Minibinder mutations against the bacterial protein sll1483

Target, sll1483: MKTAARIVAFTALTGFALGMPTVAMAEMETTEKSAVVSQAATDSAMTIVEVAAGNETFSTLVAAVKAADLVEALSAEGPFTVFAPTNDAFAALPAGTVESLLLPENKDKLVKILTYHVVPGKITAAQVQSGEVASLAGEALTFKVKDGKVKVNKATVISADVDASNGVIHVIDQVILPPM

Starting binder: DNNIIDAVDSALQAVLIKYDEKEKNGKLSDDDKEKFIKIIILQIKIIGAYKKGKIDDAEELYEEFLDIAEEFLSD

The site is mostly helical. Binder helices 1 and 2 lie across the target's Ser59, Thr60, Ala63 and Lys66, with helix 2 continuing over Asn87, Asp88, Ala91, Val98, Glu99 and Leu102. Helix 3 meets the target's N-terminal stretch around Arg6 and Phe10.

All structures and binding outcomes here are computed predictions, not measurements. Each trial mutates the parent, meaning the best binder so far, and is compared with it.

Trial 1. Glutamate in place of Leu12, with aspartate in place of Glu59, seems to diminish predicted affinity. In the parent, Leu12 on helix 1 rests against target Ser59, and Glu59 on helix 3 touches target Thr3. The variant cannot be placed reliably. Burying a charge at position 12 may be costly, but the mutations are not separated. The parent stays.

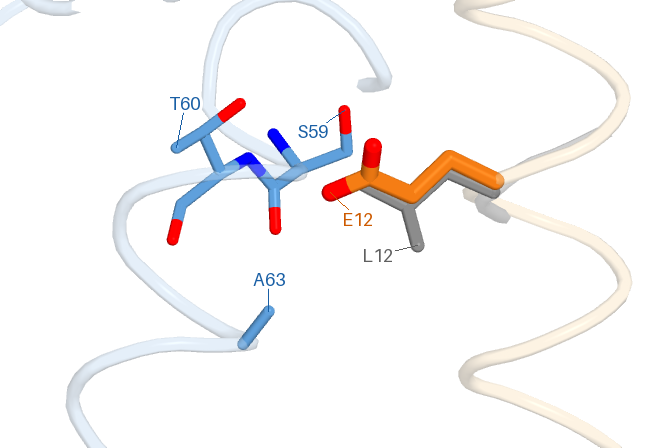
Glutamate in place of Leu12 near target Ser59, Thr60 and Ala63, with the old side chain gray, the new one orange and target residues blue. These views use one predicted model apiece and draw its polar contacts as dashes; the text goes by what most predictions agree on, which may be fewer bonds.

Trial 2. Flag on arginine in place of Ile37 and threonine in place of Ile44: possible large gain in predicted affinity. Both sit on helix 2. Arg37 keeps the contact with target Leu102 and also reaches Pro104, plausibly through its long aliphatic stem. The smaller, more polar Thr44 keeps target Val98 but gives up Thr60. Either could drive the gain, and both are carried forward.

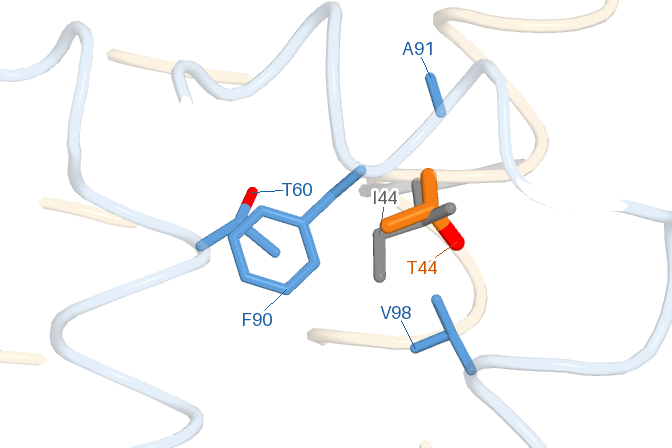
Threonine in place of Ile44, with target Thr60, Phe90, Ala91 and Val98.

Trial 3. The variant with serine in place of Asp20, methionine in place of Phe36 and glutamate in place of Lys51 shows sharply reduced predicted binding. The parent's Asp20 and Lys51 form salt bridges with target Lys66 and Asp88, respectively, while Phe36 covers target Ala63 and Lys66. No dependable complex emerges. Removing both charge pairings and an aromatic ring together is a likely cause. The parent stays.

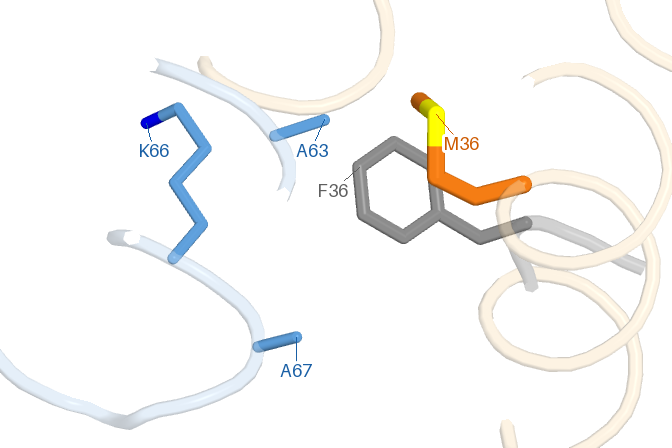
Methionine in place of Phe36, with target Ala63, Lys66 and Ala67.

Trial 4. The variant with asparagine in place of Asp9 and arginine in place of Ala14 is predicted to bind better. On helix 1, Asn9 keeps the hydrogen bond to target Asn87 while shedding a negative charge near target Glu56, which may ease repulsion. Ala14 only grazes target Phe16, whereas Arg14 hydrogen-bonds to target Thr14. Binder Ser10 also gains a backbone hydrogen bond with Glu56. The pair joins the parent.

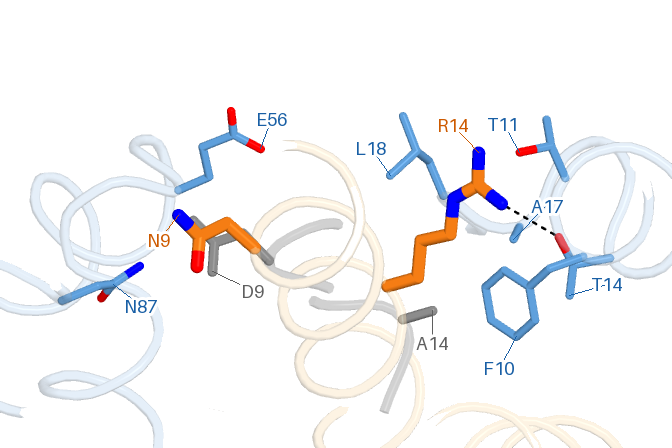
Asparagine in place of Asp9 and arginine in place of Ala14, with target residues including Thr14, Glu56 and Asn87.

Trial 5. Logged tryptophan in place of Leu16 and aspartate in place of Tyr19. Predicted affinity: much worsened. Leu16 on helix 1 nestles among target Ser59, Val62, Ala63 and Lys66, and Tyr19 lies along that lysine. The variant's position is uncertain. Tryptophan may be too bulky here, and aspartate, despite complementing lysine's charge, cannot replace a ring's surface. Neither is kept.

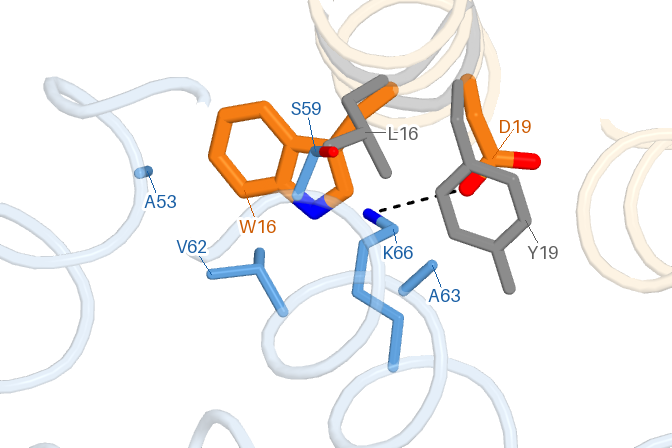
Tryptophan in place of Leu16 and aspartate in place of Tyr19, with target Ala53, Ser59, Val62, Ala63 and Lys66.

Trial 6. Methionine in place of Ile41, glutamate in place of Lys51 and methionine in place of Glu63 seem to diminish predicted affinity greatly. Met41 holds target Glu99 but loses Leu102, and Met63 touches target Arg6 without the former salt bridge. Glu51 turns attraction to target Asp88 into a meeting of like charges. This reversal also features in trial 3, making it a suspect, though it is never tested alone. The parent stays.

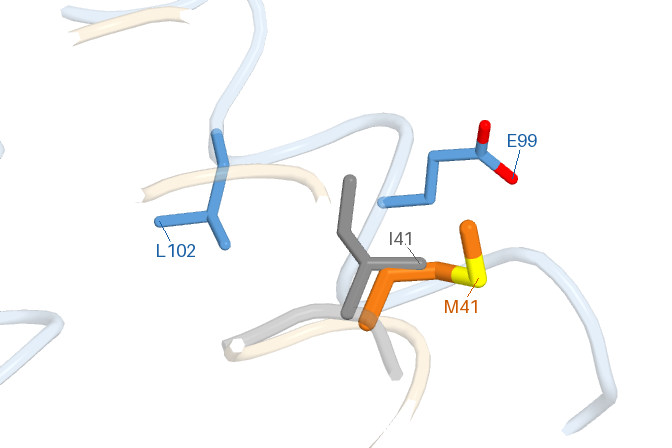
Methionine in place of Ile41, with target Glu99 and Leu102.

Trial 7. Flag on phenylalanine in place of Leu12 and glutamate in place of Asp31: possible large loss of predicted affinity. Phe12 keeps target Ser59 and adds Ala63, and binder Ile47 picks up target Asp88. Position 31 on helix 2 makes no lasting contact either way. The contacts do not explain the loss, though a rigid ring may fit position 12 poorly. Both are dropped.

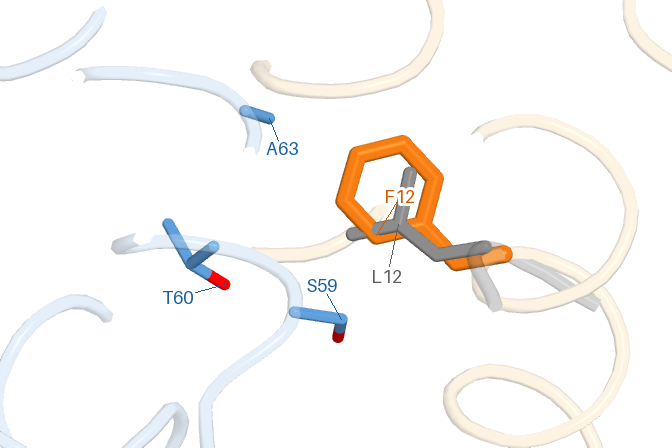
Phenylalanine in place of Leu12, with target Ser59, Thr60 and Ala63.

Trial 8. The variant with valine in place of Ile17 and alanine in place of Glu63 shows essentially unchanged predicted binding. Position 17 on helix 1 has no consistent target partner before or after. On helix 3, Ala63 gives up the salt bridge to target Arg6 and only brushes it, suggesting that this bridge contributes little. The parent stays.

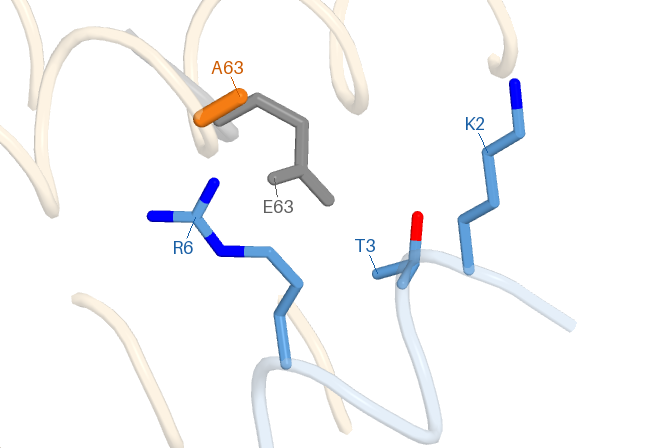
Alanine in place of Glu63, with target Lys2, Thr3 and Arg6.

Trial 9. The variant with valine in place of Ile47 and aspartate in place of Glu63 is expected to bind far worse. The shorter Val47 on helix 2 keeps target Ala91 but loses Asn87, and Asp63 no longer holds target Arg6. Since trial 8 tolerates losing that bridge, the missing bulk at position 47 is a reasonable suspect, although aspartate could also weaken helix 3. Neither is kept.

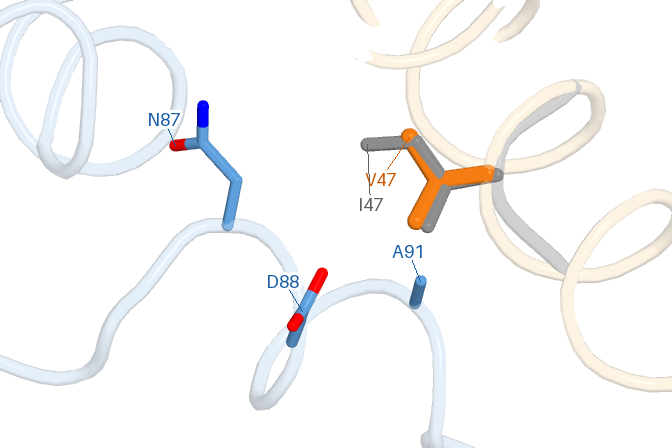
Valine in place of Ile47, with target Asn87, Asp88 and Ala91.

Trial 10. Logged methionine in place of Gln13 and arginine in place of Gln43. Predicted affinity: much worsened. The parent's Gln13 hydrogen-bonds to the backbone of target Ala53 and leans on Glu56, while Gln43 on helix 2 hydrogen-bonds to target Ser59 and Thr60. The variant has no trustworthy placement. Methionine cannot make glutamine's bond, and arginine may crowd the two hydroxyls, but this trial cannot tell which matters. The parent stays.

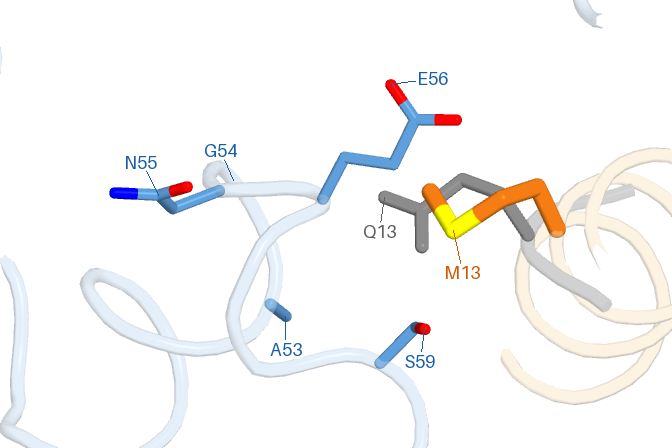
Methionine in place of Gln13, with target Ala53, Gly54, Asn55, Glu56 and Ser59.

Trial 11. Threonine in place of Arg14, tyrosine in place of Arg37 and glutamine in place of Tyr62 seem to diminish predicted affinity greatly. Binder Thr14 touches target Thr14 without the hydrogen bond. Tyr37 meets target Ala67 instead of Leu102, and binder Phe36 loses target Lys66. Binder Asp6 also nears the like-charged target Glu56. Gln62 retains target Thr3 and Ile7, so the arginine replacements look more likely to be responsible. None is kept.

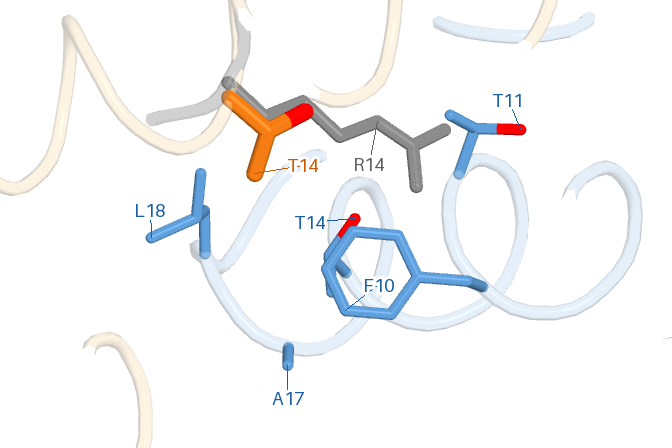
Threonine in place of Arg14, with target Phe10, Thr11, Thr14, Ala17 and Leu18.

Trial 12. Flag on glycine in place of Ala11, methionine in place of Gln13 and arginine in place of Glu70: possible gain in predicted affinity. Gly11 largely releases target Phe10. Met13 trades the backbone hydrogen bond for a broad contact along target Gly54, Asn55, Glu56 and Ser59, which may suit its flexible chain. Arg70 on helix 3 leaves target Arg6 and Phe10 for Leu13. Binder Leu12 gains target Ala63, though binder Glu23 approaches the like-charged target Asp69. All three are carried forward, with their shares unresolved. Met13's presence here points to Arg43 as the likelier problem in trial 10.

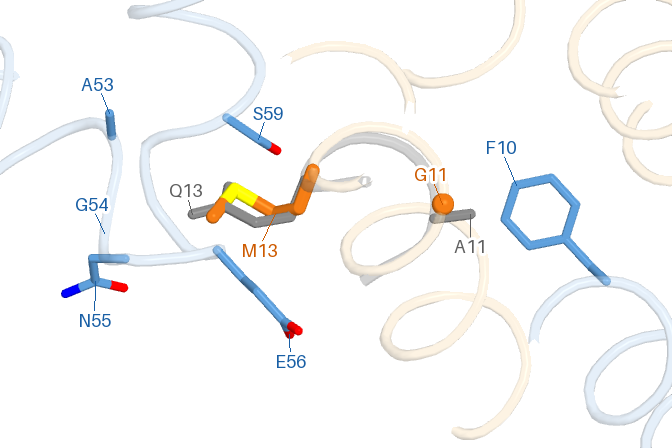
Methionine in place of Gln13 and glycine in place of Ala11, with target Phe10, Ala53 through Glu56, and Ser59.

Trial 13. The variant with threonine in place of Ile41 and alanine in place of Gly48 shows greatly reduced predicted binding. On the parent's helix 2, Ile41 rests against target Glu99 and Leu102, and Gly48 skims target Ala91. The variant's binding geometry is unresolved. Threonine offers less hydrophobic surface, and an added methyl at position 48 may obstruct close approach. The parent stays.

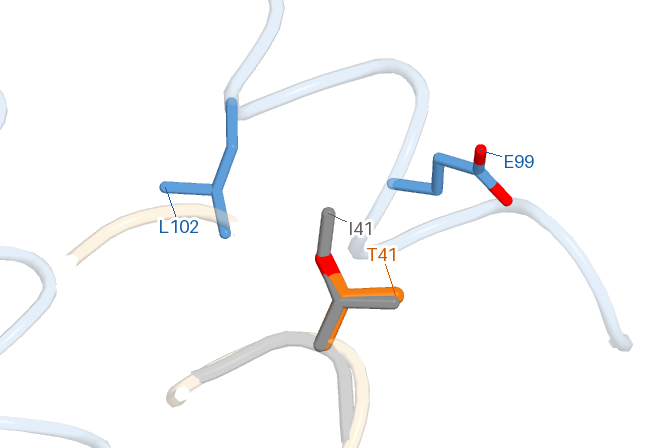
Threonine in place of Ile41, overlaid on the parent's pose, with target Glu99 and Leu102.

Trial 14. The variant with arginine in place of Ser10 and tyrosine in place of Asp31 is predicted to bind about as well. Like the serine, Arg10 on helix 1 only grazes target Glu56, forming no salt bridge, and Tyr31 finds no stable partner. The binder shifts, parting its Leu12 from target Ala63 and its Glu23 from target Asp69, changes that may offset each other. The parent stays.

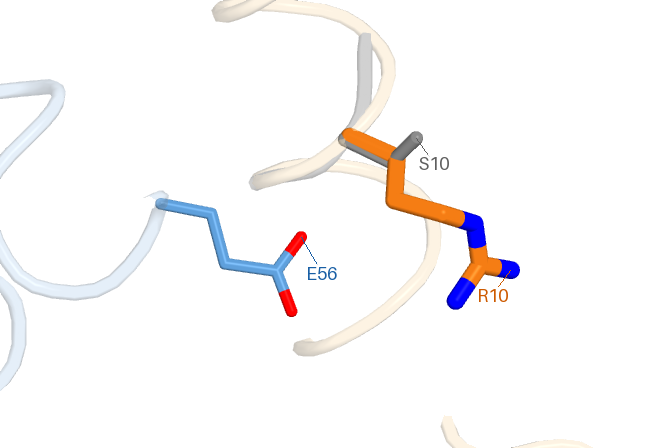
Arginine in place of Ser10, with target Glu56.

Trial 15. Logged tryptophan in place of Phe36, phenylalanine in place of Arg37 and serine in place of Gln43. Predicted affinity: much worsened. On the parent's helix 2, Phe36 covers target Ala63 and Lys66, Arg37 spans target Leu102 and Pro104, and Gln43 bonds to target Ser59 and Thr60. No credible complex results. The new rings may fit poorly, and serine is probably too short for glutamine's bonds. None is kept.

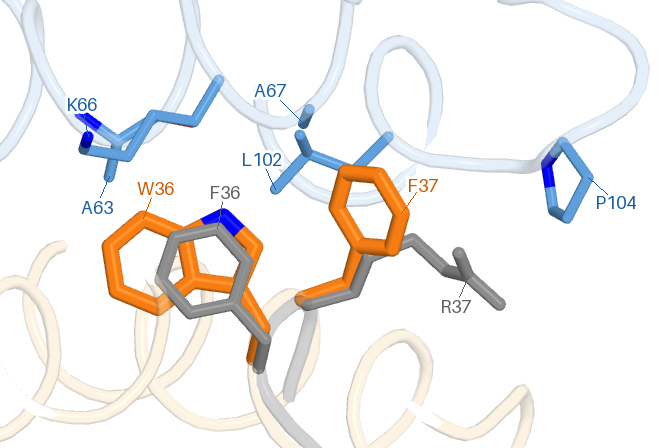
Tryptophan in place of Phe36 and phenylalanine in place of Arg37, overlaid on the parent's pose, with target Ala63, Lys66, Ala67, Leu102 and Pro104.

The best design comes from trial 12 and carries Asn9, Gly11, Met13, Arg14, Arg37, Thr44 and Arg70. It is predicted to bind far better than the start, with a confidently modeled interface.

Final binder: DNNIIDAVNSGLMRVLIKYDEKEKNGKLSDDDKEKFRKIIILQTKIIGAYKKGKIDDAEELYEEFLDIAREFLSD

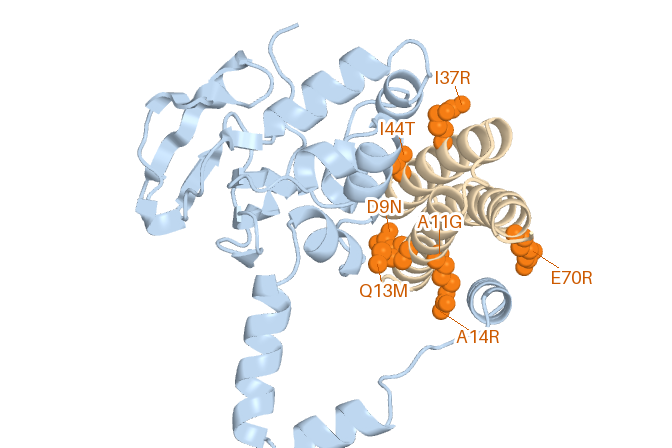
The final complex, with the target pale blue, the binder pale orange and side chains that differ from the start as orange spheres.

The predictions favor an interface carried mainly by helices 1 and 2, though grouped mutations make each residue's role an inference. Around target Ser59, Ala63 and Lys66, they favor leucines at binder positions 12 and 16, rings at Tyr19 and Phe36, and a flexible Met13 beside the adjoining loop. Along target Ala91 to Pro104, they favor isoleucines at 40, 41 and 47, a long Arg37 and a compact Thr44.

The favored polar pairings, binder first, are Gln43 with Ser59 and Thr60, neutral Asn9 with Asn87, Asp20 with Lys66, Lys45 with Glu99, and Lys51 with Asp88. Helix 3 contributes Arg70 and Leu73 against target Leu13 and Phe10, while its salt bridges to Arg6 appear dispensable.

The predictions argue against larger rings at binder positions 12, 16 and 36, aromatics at 37, smaller side chains at 41 and 47, replacing Gln43, and placing an acid opposite target Asp88.